Client: What surface does this nanobody cover on its target, a DUF4387 domain-containing protein from Jannaschia?

The target sequence is: MSELGQIVERIRSKNAGPFWITIDIFCNADGYERVVVIPTEVFAERLRASGLKRFDLPELNVVKISLPRPQIQGSARDRDMHGAALANVLTGMPVL

The starting nanobody is: QVQLVETGGGLVQPGGSLRLSCAASGFTISKKVMGWARQVPGKGLEWVSYIKPSGTTGYQDSVKGRFTISRDNAKSTVYLQMNSLKPEDTAVYYCATSDLGPGFFGGMDSWGQGTQVTVSS

This is the structural model for those sequences.
Amino acid sequence: MSELGQIVERIRSKNAGPFWITIDIFCNADGYERVVVIPTEVFAERLRASGLKRFDLPELNVVKISLPRPQIQGSARDRDMHGAALANVLTGMPVL
Amino acid sequence: QVQLVETGGGLVQPGGSLRLSCAASGFTISKKVMGWARQVPGKGLEWVSYIKPSGTTGYQDSVKGRFTISRDNAKSTVYLQMNSLKPEDTAVYYCATSDLGPGFFGGMDSWGQGTQVTVSS
Repeated sequence: MSELGQIVERIRSKNAGPFWITIDIFCNADGYERVVVIPTEVFAERLRASGLKRFDLPELNVVKISLPRPQIQGSARDRDMHGAALANVLTGMPVL
Repeated sequence: QVQLVETGGGLVQPGGSLRLSCAASGFTISKKVMGWARQVPGKGLEWVSYIKPSGTTGYQDSVKGRFTISRDNAKSTVYLQMNSLKPEDTAVYYCATSDLGPGFFGGMDSWGQGTQVTVSS
């Protein structure tokens, strides 16, 4: 059992304007083959997110995840889930 | 760093025209998909238009024939020409692009601050 952060080269997360948070999972070729087969709902459950969009970029060995920012400004969800912190949430995700 | 700054919004009467500008810095606009989205009061966020590196453009059905996206690569600027404006075009308009991959609505990770367009008598 490995953590995602041990499999991939880097995870970057950020606020993407006012509506989205984007997460890029940068892999080498071997890591990409392991990550690309992870079902989207596994990421959604780990991130506690709905409305998640996924983009597999095999030419770059990247899996990109986008999720809506919370719509209620100042909510506990909004305060707790700053875009830059979500990379840490995924880094510890267990992977078979 | 990638920066996008929208200008050109304002108040306009129905049937009028506006041209929005998106000044870009930190990247080469001709190598990225550039797009416009809008936040419509009560309806949320919707895409409006995009232009690909190839020059291929796309438009939401409700704006086809009235809006035109273009770019000036030398000025690092993307434009949205909006003609025959209607009250339902009232929104905050955002310019956006993606750092990685094709990036389209939801996949775009660099956004401007938005510019207000209000169509009202």

Consultant: It covers a face made mostly of strands, with an adjoining loop, mixing charged and aromatic side chains. All structures and outcomes here are computed, with each predicted complex judged at its interface, and none is measured. Numbering runs sequentially along each chain, without an antibody scheme.

Binder framework residues Q39, L45 and Y94 gather around target F19, while framework W111 lies against target A16, G17 and W20. CDR3 supplies the rest, including salt bridges from binder D99 to target K14 and from binder D109 to target K14 and K64.

Client: What does S110W, in the binder's CDR3, do?

Consultant: Predicted affinity rises. Serine only grazes target K14, whereas tryptophan rests against it, and a broad ring plausibly suits lysine's long hydrocarbon stem. Binder D99 and D109 give up their salt bridges to K14, while D109 gains a hydrogen bond to target T22. This becomes the working design.

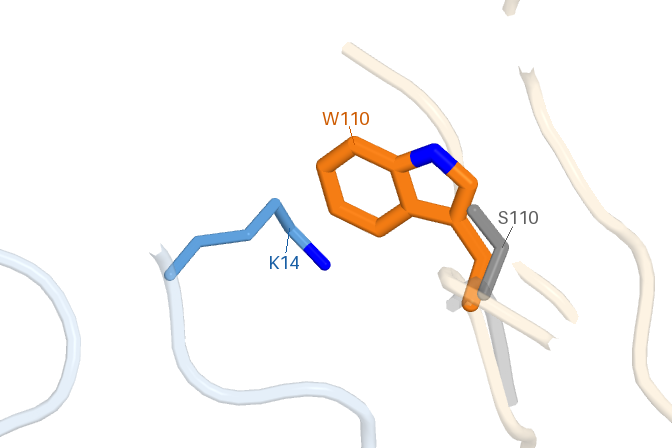
S110W beside target K14, with the old side chain gray, the new one orange and target residues blue. Only one of the repeated predictions is pictured each time, with dashes for its possible hydrogen bonds; the description keeps to bonds found in a majority of the models.

Client: And F104E, further back along CDR3?

Consultant: Predicted binding is about the same. Phenylalanine hardly reaches target F55; glutamate lies against it, but with no evident benefit. The working design keeps F104.

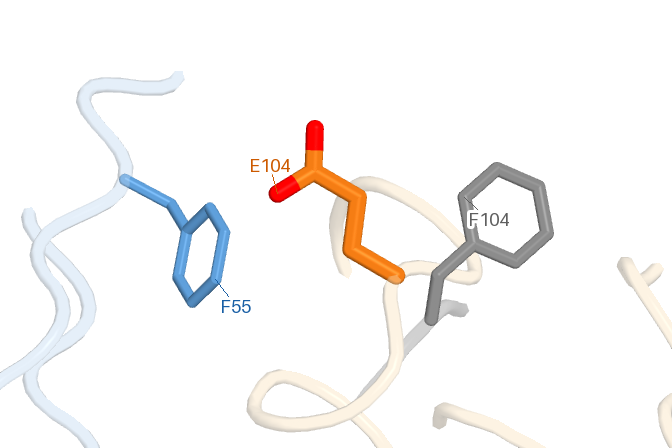
F104E near target F55.

Client: What about L100N together with P102V?

Consultant: The modelled interaction gets stronger. Leucine at binder position 100 touches target D24, F26, L60 and V62. Asparagine instead hydrogen-bonds to target D24 and K64 and contacts L57, so an amide seems suited to this charged spot. At 102, proline merely brushes L57, while valine nestles against both F55 and L57.

Binder W111 loses contact with target W20, and binder D99 now sits near the like-charged target D24. Both swaps carry forward, though this design cannot divide the credit.

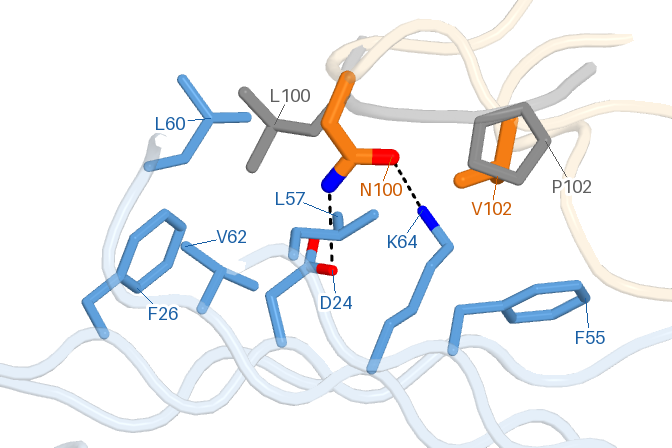
L100N and P102V among target D24, F26, F55, L57, L60, V62 and K64.

Client: Suppose that valine becomes tryptophan, V102W?

Consultant: The calculation strongly disfavors it and yields no trustworthy placement of the binder. Valine fits against target F55 and L57, and the much larger ring may not fit there, though without a reliable structure that is only an inference. V102 stays.

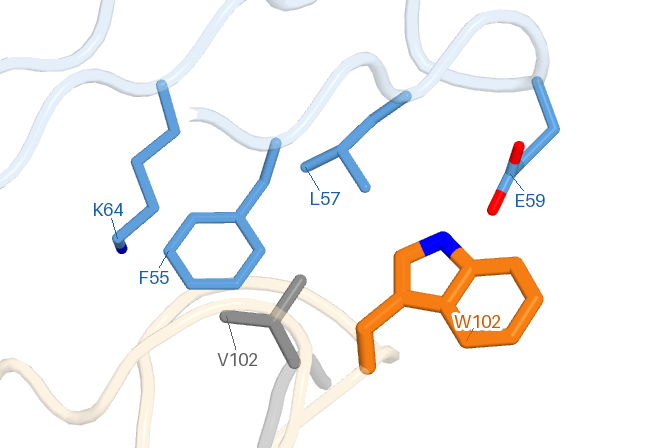
V102W laid onto the earlier design's pose, near target F55, L57, E59 and K64.

Client: How do F105L and G106A fare together?

Consultant: The pair is predicted to boost binding. Binder position 105 remains peripheral: phenylalanine skims target W20 and K53, and leucine skims only W20. Alanine at 106 keeps glycine's backbone hydrogen bond to target S66 and adds contact with W20, K53 and F55, suggesting that its methyl group fills a small space.

Binder G107 also gains a backbone hydrogen bond to target K64, and W111 regains target W20, while Y94 loses target P18. Neither swap is isolated, and both join the working design.

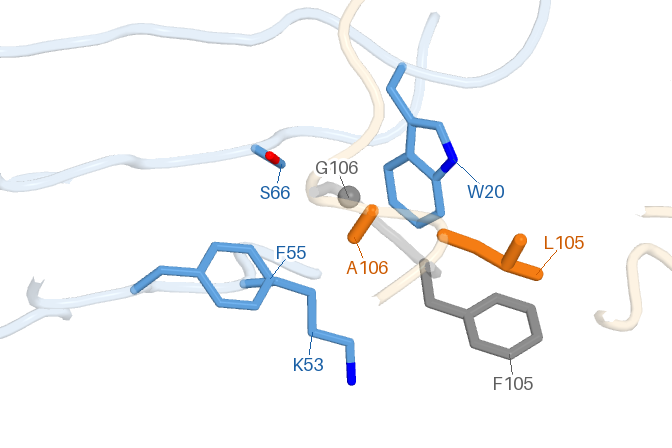
G106A and F105L near target W20, K53, F55 and S66.

Client: What happens with A106F and D109F?

Consultant: Predicted affinity falls sharply, and the complex cannot be modelled with confidence. In the working design, binder D109 forms salt bridges with target R12 and K64, a hydrogen bond to T22 and a backbone hydrogen bond to K14. Phenylalanine cannot replace those side-chain bonds, and a ring at 106 may crowd alanine's niche. Either could be responsible, and neither is kept.

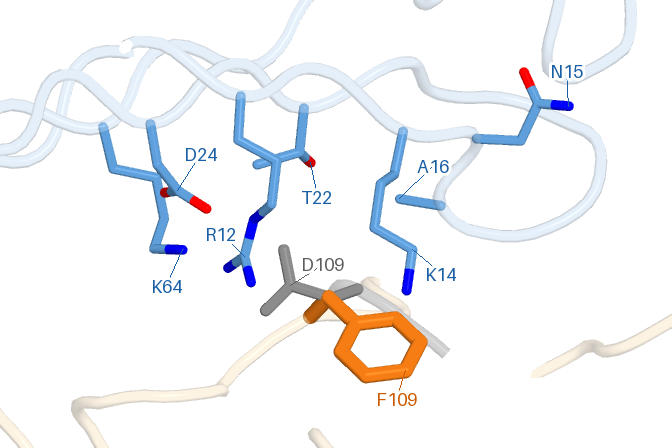
D109F near target R12, K14, T22, D24 and K64.

Client: And A106F paired with S98Q?

Consultant: Predicted binding is much weaker, again without a dependable structure. Binder S98 has only marginal contact with target K64, while A106 sits among W20, K53 and F55. A106F is common to this design and the previous one, which casts suspicion on the ring, but each includes another swap. Both are dropped.

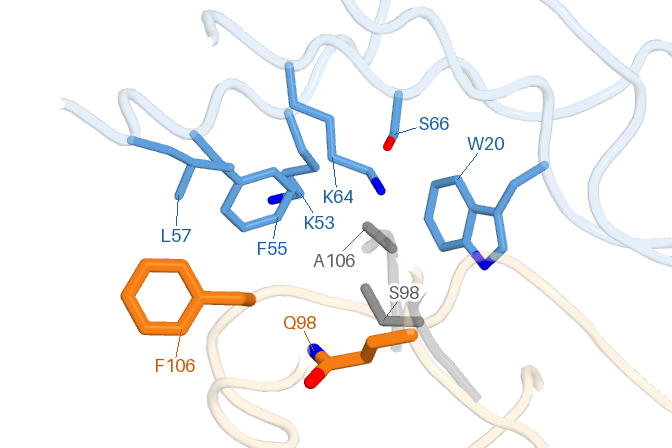
A106F and S98Q laid onto the earlier design's pose, near target W20, K53, F55, K64 and S66.

Client: What about S98G with G107E?

Consultant: Together they are predicted to diminish binding greatly, leaving the binder's position uncertain. Binder G107 bonds to target K64 through its backbone, and S98 just grazes that lysine. Moving the glycine could change which shapes the loop adopts, but the two effects cannot be separated. The working design stands.

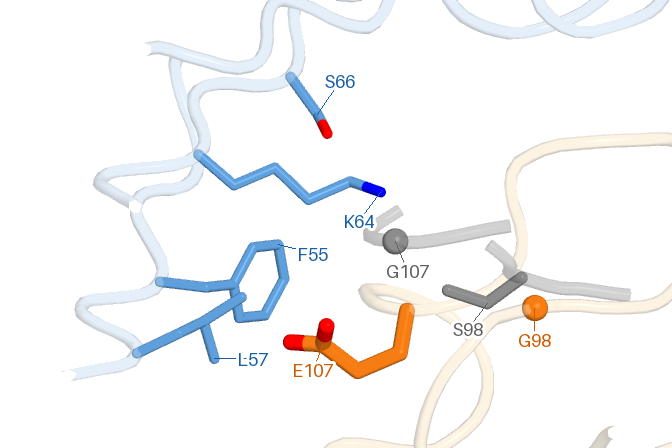
G107E and S98G laid onto the earlier design's pose, near target F55, L57, K64 and S66.

Client: What does S98T do by itself?

Consultant: The modelled interaction gets weaker. Threonine, like serine, scarcely meets target K64, so the contacts do not explain the loss. S98 remains.

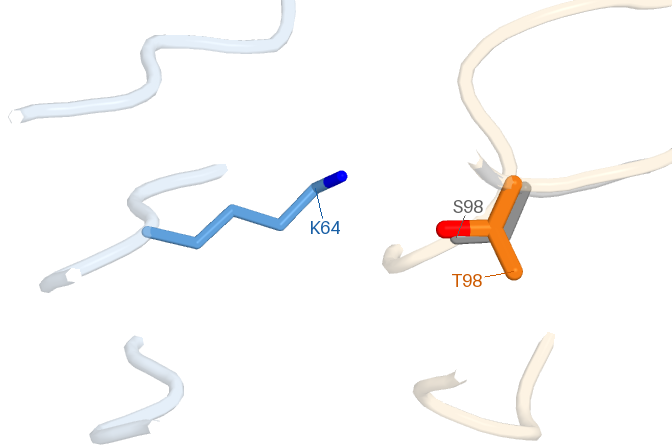
S98T beside target K64.

Client: How about D99Y and W110R?

Consultant: The calculation heavily disfavors them and settles on no credible arrangement. Binder D99 has a salt bridge to target R12 that tyrosine cannot form. Arginine at 110 replaces the ring resting on target K14 with a positive charge that might repel it. Both are plausible costs, and neither swap is adopted.

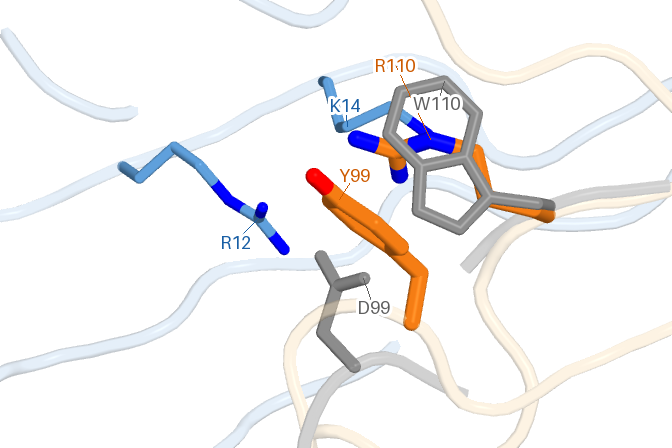
D99Y and W110R laid onto the earlier design's pose, near target R12 and K14.

Client: And reversing a charge with D109R?

Consultant: Predicted affinity drops steeply, with no reliable model of the complex. Binder D109 lies near target D24, a like charge that arginine might seem to suit. But it also pairs with target R12 and K64, so the likely reading is that these positive neighbors matter more. With this swap made alone, the loss traces to position 109, which keeps its aspartate.

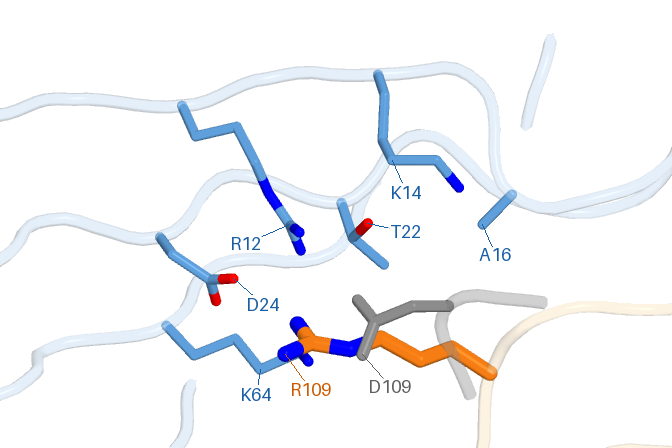
D109R laid onto the earlier design's pose, near target R12, K14, T22, D24 and K64.

Client: What does A106Q give?

Consultant: Predicted binding is essentially unchanged. Glutamine keeps alanine's contacts with target W20 and K53 and its backbone bond to S66. It loses F55 but adds hydrogen bonds to the backbone of target G51 and S66, while binder L45 picks up W20. Gains and losses may cancel. The position evidently tolerates a longer, flexible side chain, but the working design retains alanine.

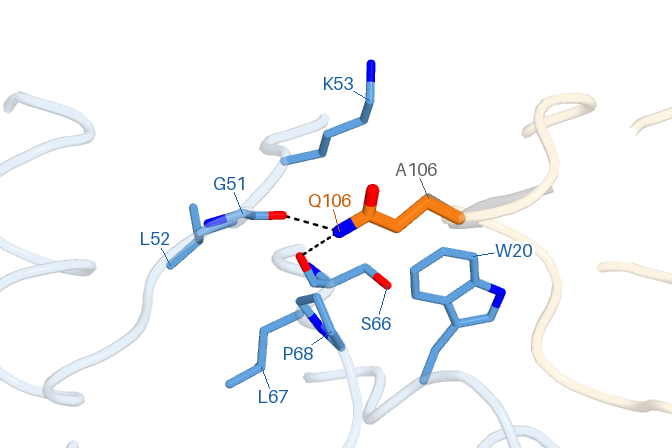
A106Q among target W20, G51, K53 and S66.

Client: What about D99S with L105W?

Consultant: The modelled interaction gets far weaker, and the binding geometry is unresolved. Serine removes binder D99's salt bridge to target R12, while tryptophan adds bulk where leucine only brushes target W20. Losing the charge is a reasonable suspect, but it is not isolated. Both swaps are set aside.

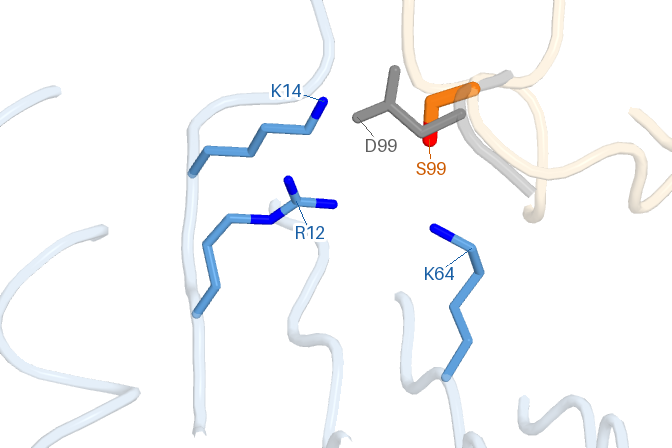
D99S near target R12, K14 and K64.

Client: What does F104E do in the present working design?

Consultant: Here predicted affinity rises. Phenylalanine now lies against target F55, and so does glutamate, so the contacts do not account for the gain. The same swap was neutral before positions 100, 102, 105 and 106 changed, which suggests that its value depends on the surrounding loop. E104 carries forward.

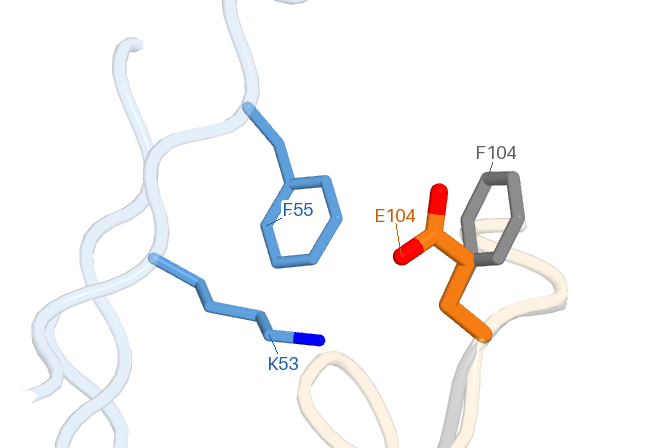
F104E near target K53 and F55.

Client: And restoring proline with V102P?

Consultant: Predicted binding is weaker. Valine touches both target F55 and L57, whereas proline reaches only F55. This isolates a benefit of valine, probably from covering both hydrophobic side chains, although proline also constrains the backbone. V102 is retained.

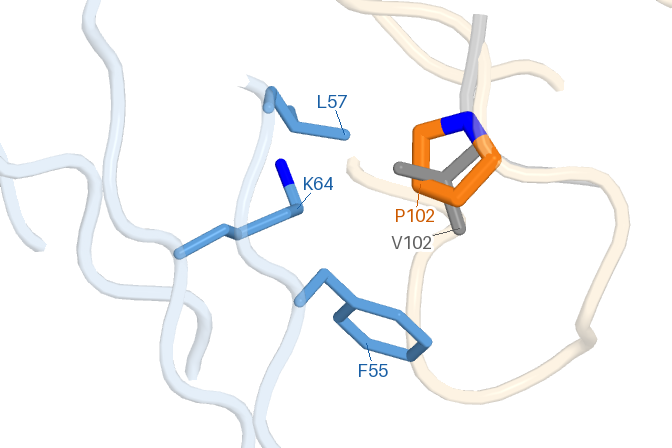
V102P near target F55, L57 and K64.

Client: What about D99Q with G107E?

Consultant: They are predicted to diminish binding substantially. Glutamine at 99 loses the salt bridge to target R12, only grazing R12 and D24. Glutamate at 107 keeps the backbone bond to target K64 and adds contact with F55 and K64. However, binder V102 loses both F55 and L57, and binder D109 loses its bridge to R12. The new side chain may displace V102, but neither swap can be blamed alone, and neither is kept.

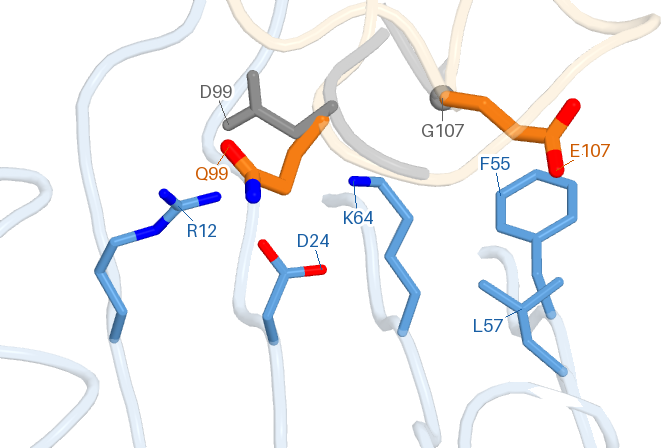
G107E and D99Q among target R12, D24, F55, L57 and K64.

Client: Which design comes out best overall?

Consultant: The one carrying L100N, P102V, F104E, F105L, G106A and S110W. Its predicted binding is far stronger than the starting nanobody's, and its interface is modelled with confidence.

Its sequence is: QVQLVETGGGLVQPGGSLRLSCAASGFTISKKVMGWARQVPGKGLEWVSYIKPSGTTGYQDSVKGRFTISRDNAKSTVYLQMNSLKPEDTAVYYCATSDNGVGELAGMDWWGQGTQVTVSS

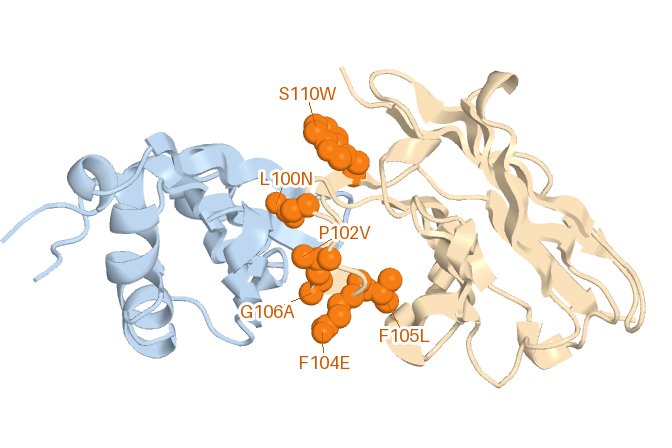
The whole final complex, with the target pale blue, the binder pale orange and side chains that differ from the start as orange spheres.

Client: So what does this target want from a binder?

Consultant: The predictions favor aspartate at binder 109, between target R12 and K64, and probably at 99, facing R12. They favor tryptophan at 110 against target K14 and a compact hydrophobic residue, valine, at 102 against F55 and L57. Glutamate helps at 104, but only with the revised loop.

The best design also has an amide at 100 bonding to target D24 and K64, alanine or equally glutamine at 106 beside W20, and backbone bonds from 106 and 107 to S66 and K64. Its unchanged framework surrounds target F19.

The calculation argues against arginine at 109, tryptophan or proline at 102, and threonine at 98. Phenylalanine at 106, glutamate at 107 and removing the charge at 99 also look risky, though those appear only in paired swaps.